Engineer: The target is the catalytic LigB subunit of an aromatic ring-opening dioxygenase from Streptosporangiaceae.

Target sequence: MIVAACCVPQTPLLLPGLTGGPVAEVEELRTAALAAAQTVVGQTLVGGGVNEIVVVGGAPRTGSYPADAPTPAGRLAPAPGRRPAPGSLPVPLAVGRSLLAGHPVLLTLQGVDEHASPRSCGELGHEIAARPGRIGLVVVGDGSARREEKAPGYVDPRALEADAAIGDALASADLPALAALNPGLCDDLLIRGRAAWQVLAAATESTSQTHGTSWTAHTLYGGAPFGVAYWSVTWLPHPTPQA

Starting nanobody, numbered sequentially: DVQLVESGGGLVQAGGSLRVSCAASGRTSSIFAMGWFRQAPGKEREFVAAILTIPAVAYYADSVKGRFTISRDSAKNTVYLQMNSLKPEDTAVYYCAAADTVSDGGLSDPVAYDYWGQGTQVTVSS

The predicted pose of the binder on its target:
């Protein structure tokens, strides 16, 4: 059963060893993303039985990745002296794992093909929600990279409206709105979080249907400091699941 | 897979300028970083510059800051290195590199990159 979820950015700027020293805008993003992930960890660990954190993020293929896969600077590696394999972890999963560093949790890194159909995302979300025990979700995704002239993907006038609709859906836990995101439009607008958010919507919907849960969203961050839309939000169940 | 092809190398006088480019083809949608490295005869390959694809943020070796500019054209999947105020010490083979997964090492470390081009020669005469 899903007992908490968050949505955070997938941007490699959140990786502490990749690009050198921090800038103020990156630290603001990281602080909100860490706070969202900490909320999910705290909610997941308060129960008895099996407790798991599942990171969901875009990957070249849908599948699970080893929780100890190499990351930049080796800071996320749990065992000193272990020789990491080059090129082993997609950026979204590396970001999500980095936000959980120092937390003693059972961790699963779930990649989702960022071009996966809404149906495939739905099936994966139902599968995750059906796992035994208490499950916290850390879902990583970015909005459009086509918002403004200085953006990486050239301006598309549809980008601001699409990002506004996504931001509203994340901020209100609007499961139908997330499930209805159009893959073609999201691909055109370089909205890389679409598949991961559709996994989230299906997993939380499955828990709502099975346990009578509703979801309360809390926004910690929304902005586009580098021309890409980023959000950090938490979704907490109501009523709170019993241990 | 990803293929990287460098072009634009050549001979230039000290103080001159040159622009090299690197075109990426194949499965490029997962590339999150591209970079330039150089290797002079008898030396190890050294970092020059890197750029993230999304967001478009650039990083430079200290030896080239203020003289070199890395940029990217996302429509052509091409990265450029504009080299100004060239010195004889800049003479090297310039290699393009790209990363589509995260590994050990920062963007200044060759281990961070999954794909490499064949290189283009830049020669700076005095």
């Amino acid at each position: 059963m899903i007992v908490a979820a968050c949505c955070v950015p997938q941007t490699p700027l959140l990786l502490p060893g990749l690009t050198g020293g921090p800038v103020a805008e990156v630290e603001e993003l990281r602080t909100a993303a860490l706070a969202a992930a900490q909320t999910v960890v705290g909610q997941t660990l308060v129960g008895g039985g099996v407790n798991e954190i599942v990171v969901v993020g875009g990957a070249p293929r849908t599948g699970s990745y080893p929780a100890d896969a190499p990351t930049p600077a080796g800071r996320l590696a749990p065992a000193p002296g272990r020789r990491p394999a080059p090129g082993s972890l997609p950026v979204p999963l590396a970001v999500g794992r980095s936000l959980l560093a120092g937390h003693p949790v059972l961790l699963t890194l779930q990649g989702v093909d960022e071009h996966a159909s809404p149906r495939s995302c739905g099936e994966l979300g139902h599968e995750i929600a059906a796992r035994p025990g208490r499950i916290g979700l850390v879902v990583v995704g970015d909005g459009s990279a086509r918002r403004e002239e200085k953006a990486p993907g050239y301006v598309d006038p549809r980008a601001l409206e699409a990002d506004a609709a996504i931001g509203d859906a994340l901020a209100s836990a609007d499961l139908p709105a997330l499930a209805a995101l159009n893959p073609g439009l999201c691909d055109d607008l370089l909205i890389r979080g679409r598949a991961a958010w559709q996994v989230l919507a299906a997993a939380t919907e499955s828990t709502s249907q099975t346990h009578g849960t509703s979801w309360t969203a809390h926004t910690l961050y929304g902005g586009a400091p580098f021309g890409v839309a980023y959000w950090s939000v938490t979704w907490l169940p109501h009523p709170t699941p019993q241990a | 897979d990803v293929q990287l092809v460098e072009s634009g190398g050549g001979l230039v006088q000290a103080g001159g300028s040159l622009r090299v480019s690197c075109a990426a083809s194949g499965r490029t949608s997962s590339i999150f970083a591209m970079g330039w490295f150089r290797q002079a005869p008898g030396k190890e390959r050294e970092f020059v510059a890197a750029i993230l694809t999304i967001p478009a943020v650039a990083y430079y070796a200290d030896s080239v800051k203020g003289r070199f500019t890395i940029s990217r054209d996302s429509a052509k999947n091409t990265v450029y290195l504009q080299m100004n105020s060239l010195k004889p010490e800049d003479t090297a083979v310039y290699y393009c590199a790209a990363a589509d997964t995260v590994s050990d090492g920062g963007l200044s470390d060759p281990v961070a990159y999954d794909y490499w081009g064949q290189g283009t020669q830049v020669t700076v005469s005095s």

Analyst: Every structure and outcome here is computed, and none is measured.

Engineer: What does D104E+L107Y do in the nanobody's CDR3?

Analyst: Predicted binding is sharply reduced from that of the starting design, our reference. D104 only grazes target T71 and P72, while L107 rests against target L18 and shares a backbone hydrogen bond with it. The variant has no reliable placement. Tyrosine may be too bulky beside L18, but the mutations are not tested apart.

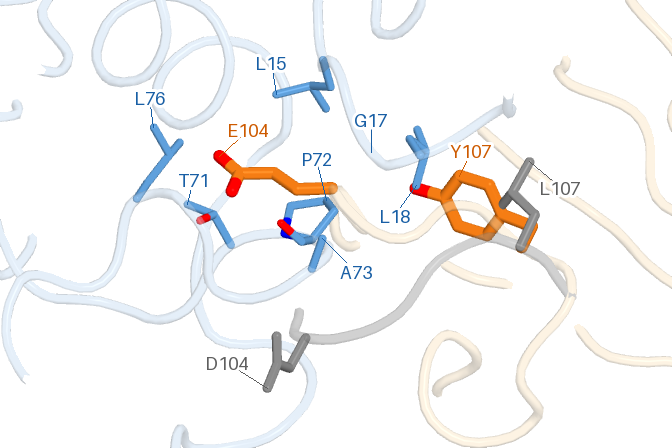
D104E+L107Y is overlaid on the reference pose near target L18, T71 and P72, with old side chains gray, new ones orange and target residues blue. Each close-up shows one of several predicted models, with close polar atoms joined by dashes; only those that persist from model to model count as bonds in the text.

Engineer: And I54L, in CDR2?

Analyst: It is predicted to be strongly deleterious. I54 nestles against target A145, P152 and V228, and with leucine no dependable complex emerges. The two are equally large and similarly hydrophobic, so this patch probably needs isoleucine's shape, branched close to the backbone.

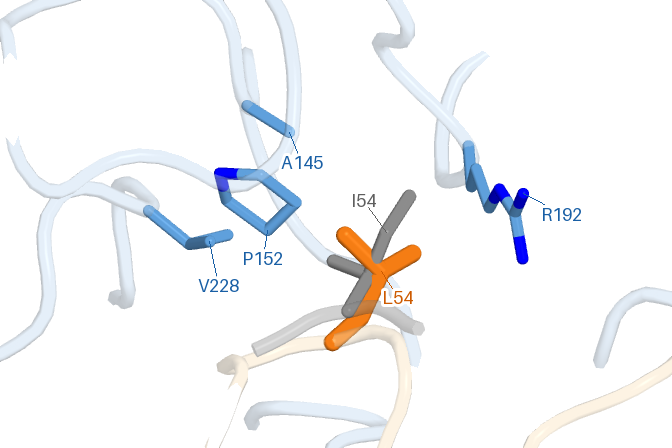
I54L is shown with target A145, P152, R192 and V228.

Engineer: How does T101D fare in CDR3?

Analyst: Predicted binding is essentially unchanged, so it is not kept. T101 lies against target L89, whereas aspartate touches target S88, and binder Y115 picks up target G81 and R82. The position seems to accept a small charged side chain.

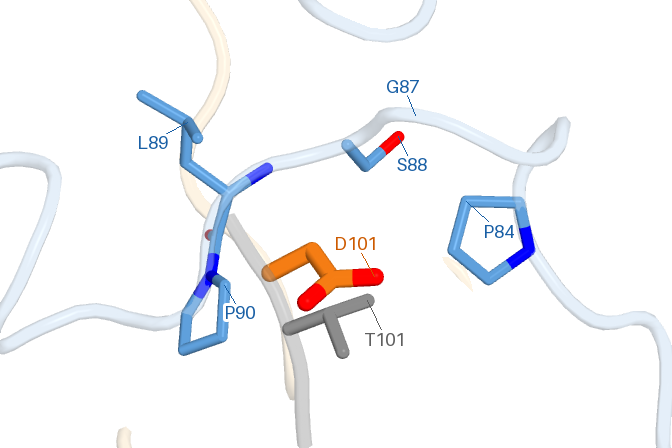
T101D is shown with target S88, L89 and P90.

Engineer: What about T101L+G105L, in the same loop?

Analyst: The pair is predicted to be neutral, and the reference stays. L101 keeps target L89 and adds P86 and P90. G105 skims target L18, while L105 meets target T71, and binder D104 gains a salt bridge to target R97. The added contacts bring no net benefit, for reasons they don't reveal.

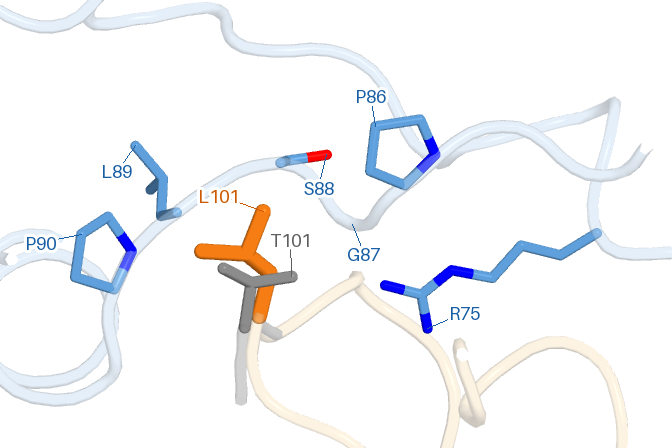
T101L is shown with target P86, L89 and P90.

Engineer: Next is S29D in CDR1 with L107W in CDR3.

Analyst: S29D+L107W is expected to hurt badly. S29 only brushes target R192, a plausible partner for aspartate, but the complex becomes too uncertain to show any pairing. Both trials placing an aromatic at 107 fare poorly, suggesting that target L18 prefers leucine there, though each includes another mutation.

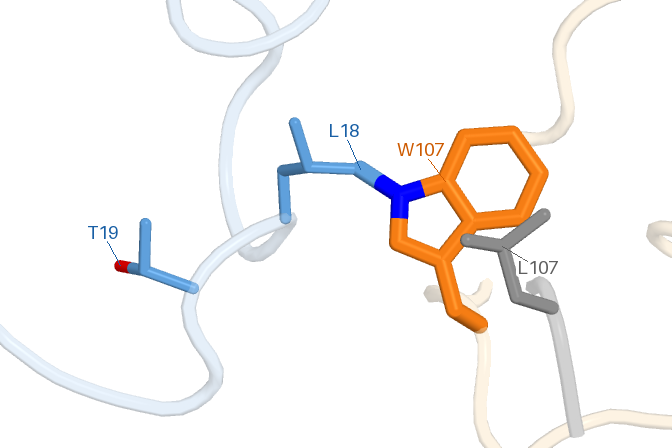
L107W is shown with target L18 and T19.

Engineer: What happens with Y59K in CDR2?

Analyst: Predicted binding is greatly reduced. Y59 leans on target T19, and the lysine variant finds no convincing binding position. A flexible, charged chain is probably a poor substitute for the ring's broad surface.

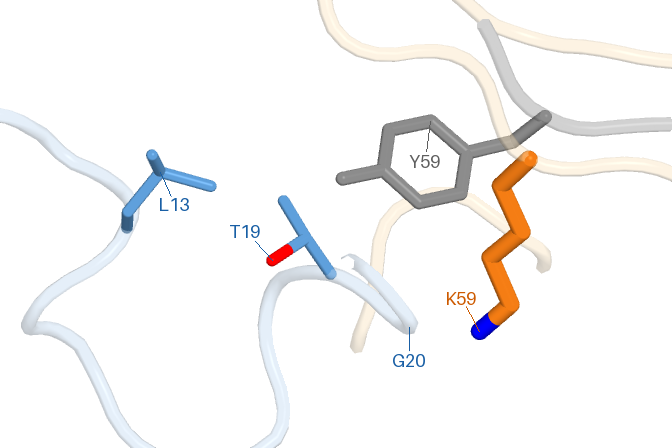
Y59K is shown with target L13, T19 and G20.

Engineer: And P55V, also in CDR2?

Analyst: That is predicted to be highly deleterious. P55 fits against target L13 and F226; with valine, the binding geometry is unresolved. Valine is hydrophobic too, so the likely loss is proline's ring, which both fills space and restrains the loop's backbone.

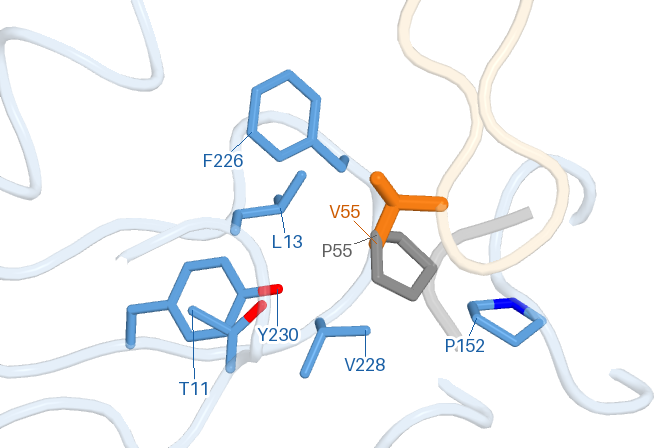
P55V is shown with target L13, P152, F226 and V228.

Engineer: How about L52M in CDR2 together with T101D?

Analyst: L52M+T101D is expected to hurt considerably. L52 contacts target P12 and L13, and T101 contacts target L89, but the variant's contacts cannot be trusted. Since T101D alone is neutral, L52M is the likely cause. Unbranched, flexible methionine may fit this spot less snugly.

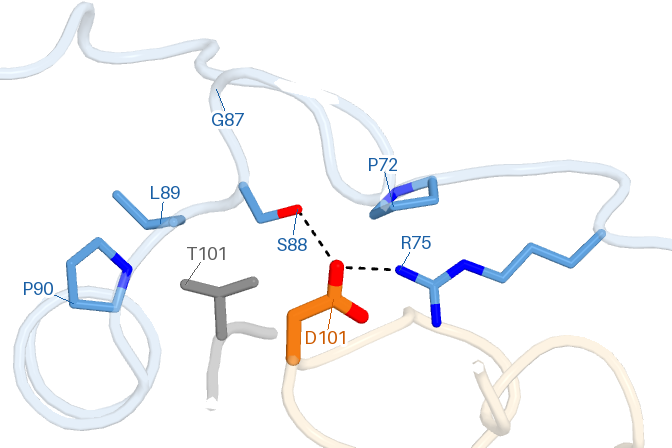
T101D is shown with target S88, L89 and P90.

Engineer: What does L52D do alone?

Analyst: Predicted binding is again severely reduced, with no credible docked structure. Aspartate would put a charge against nonpolar target P12 and L13. Taken with the methionine trial, this suggests that the site needs both hydrophobicity and leucine's shape.

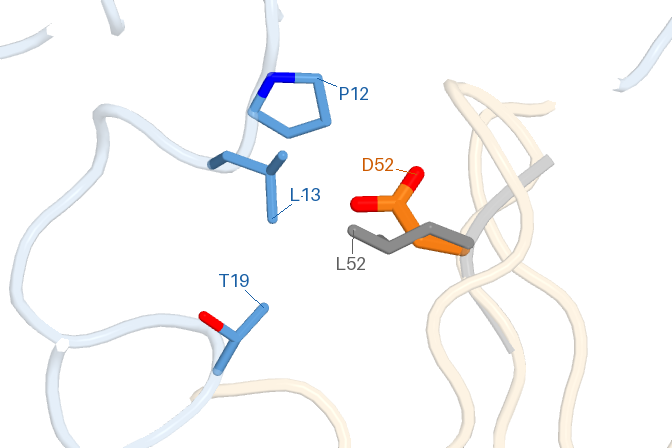
L52D is overlaid on the reference pose near target P12, L13 and T19.

Engineer: Now R27F in CDR1 with D104A in CDR3?

Analyst: Predicted binding is improved, and R27F+D104A becomes the reference. Neither arginine nor phenylalanine at 27 holds a lasting target contact. A104 settles against target T71, which aspartate only grazed. Elsewhere, binder T101 gains a hydrogen bond to target S88, binder D114 a backbone hydrogen bond to target R83, and binder Y115 a contact with target R82. A small, uncharged residue may let CDR3 sit closer, but neither mutation can be credited separately.

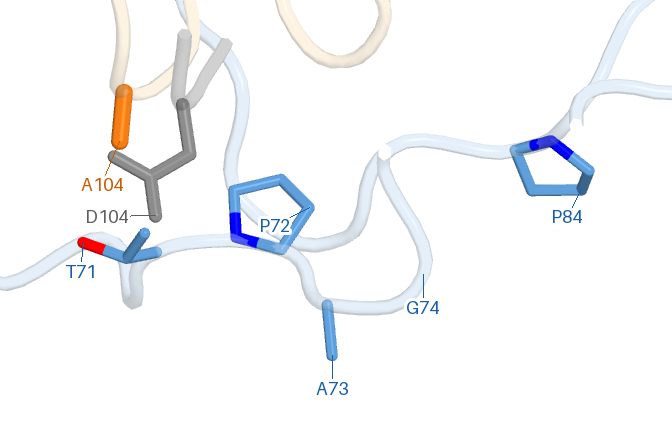
D104A is shown with target T71, P72 and P84.

Engineer: What does T101Y do on that reference?

Analyst: It is predicted to be markedly deleterious. Threonine hydrogen-bonds to target S88 and touches L89. Tyrosine still touches S88 and reaches target P72 and P84, but loses the hydrogen bond and the L89 contact. The backbone bond between binder D114 and target R83 also disappears. New contacts, including a salt bridge from binder D1 to target R83, don't compensate. As aspartate and leucine are tolerated on the earlier reference, the ring's bulk may be displacing the loop.

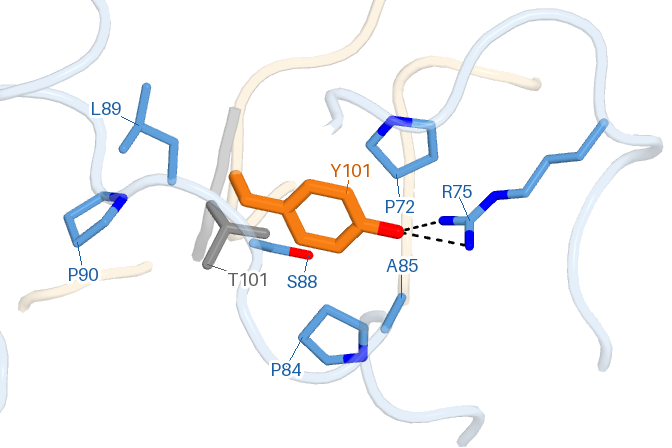
T101Y is shown with target P72, P84, S88 and L89.

Engineer: And Y115L, at the end of CDR3?

Analyst: It is expected to help, and joins R27F+D104A in the reference. Y115 both touches and hydrogen-bonds to target R82; leucine keeps only the nonpolar contact. Meanwhile binder A104 gains target P72, and binder D114 gains target P84. The smaller side chain may seat the loop better, outweighing the lost hydrogen bond.

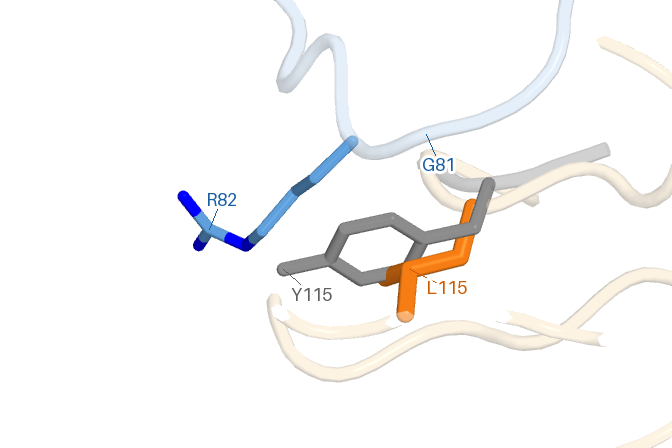
Y115L is shown with target G81 and R82.

Engineer: What about T53W in CDR2?

Analyst: Predicted binding is heavily reduced. T53 has only glancing contact with target P152, and the tryptophan variant has no well-defined placement. Those contacts explain little, but so large a ring might distort the loop between binder L52 and I54.

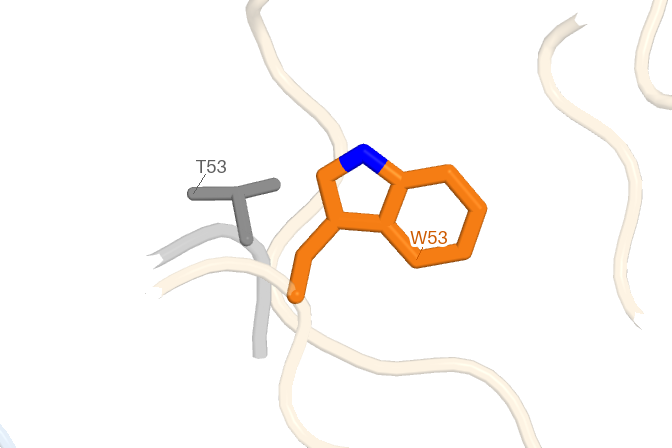
T53W is shown, with no target residue near enough to draw.

Engineer: How does G106R+Y113H fare in CDR3?

Analyst: The pair is predicted to be very deleterious and leaves the bound arrangement uncertain. G106 skirts target G17 and L18, while Y113 has no stable target contact. Arginine could crowd that stretch, or histidine could weaken the loop's own structure; this trial cannot distinguish them.

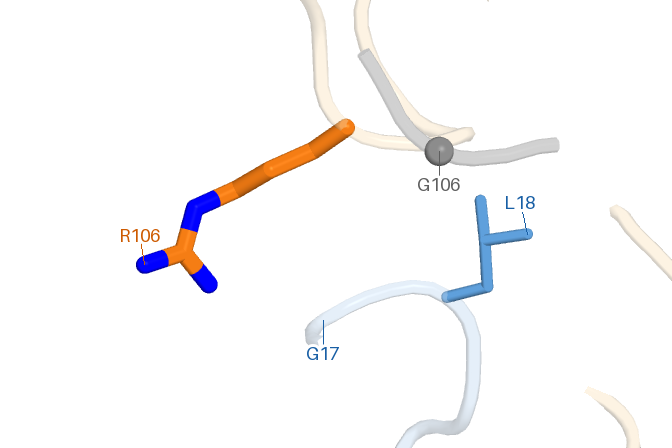
G106R is shown with target G17 and L18.

Engineer: Which design is best overall?

Analyst: R27F+D104A+Y115L, whose predicted binding is greatly improved over the start, with a confidently modelled interface.

Its sequence is: DVQLVESGGGLVQAGGSLRVSCAASGFTSSIFAMGWFRQAPGKEREFVAAILTIPAVAYYADSVKGRFTISRDSAKNTVYLQMNSLKPEDTAVYYCAAADTVSAGGLSDPVAYDLWGQGTQVTVSS

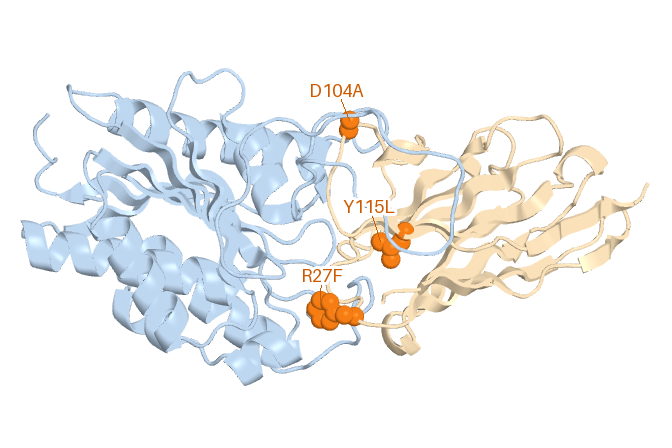
The final complex shows the target in pale blue, the binder in pale orange and side chains differing from the start as orange spheres.

Engineer: So what does this target want from a binder?

Analyst: The predictions favor a closely fitted hydrophobic CDR2: leucine at 52 against target P12 and L13, isoleucine at 54 against A145, P152 and V228, proline at 55 against L13 and F226, and tyrosine at 59 against T19. Binder F32 and V102, never varied, supply nonpolar contacts around target V91. Binder V102 and L107 also make backbone hydrogen bonds to target L89 and L18, respectively.

The room for predicted gains seems to lie along the target's P72 to S88 stretch. The best design has alanine at 104, introduced alongside F27, against target P72, and leucine at 115 against R82. Binder D100 forms a salt bridge with R82, binder D114 bonds to the R83 backbone, and binder T101 hydrogen-bonds to S88.

The predictions argue against even conservative swaps at 52, 54 and 55, charge at 52 or 59, and large rings at 53 or 101. Less certainly, since those mutations come in pairs, they disfavor aromatics at 107 and arginine at 106.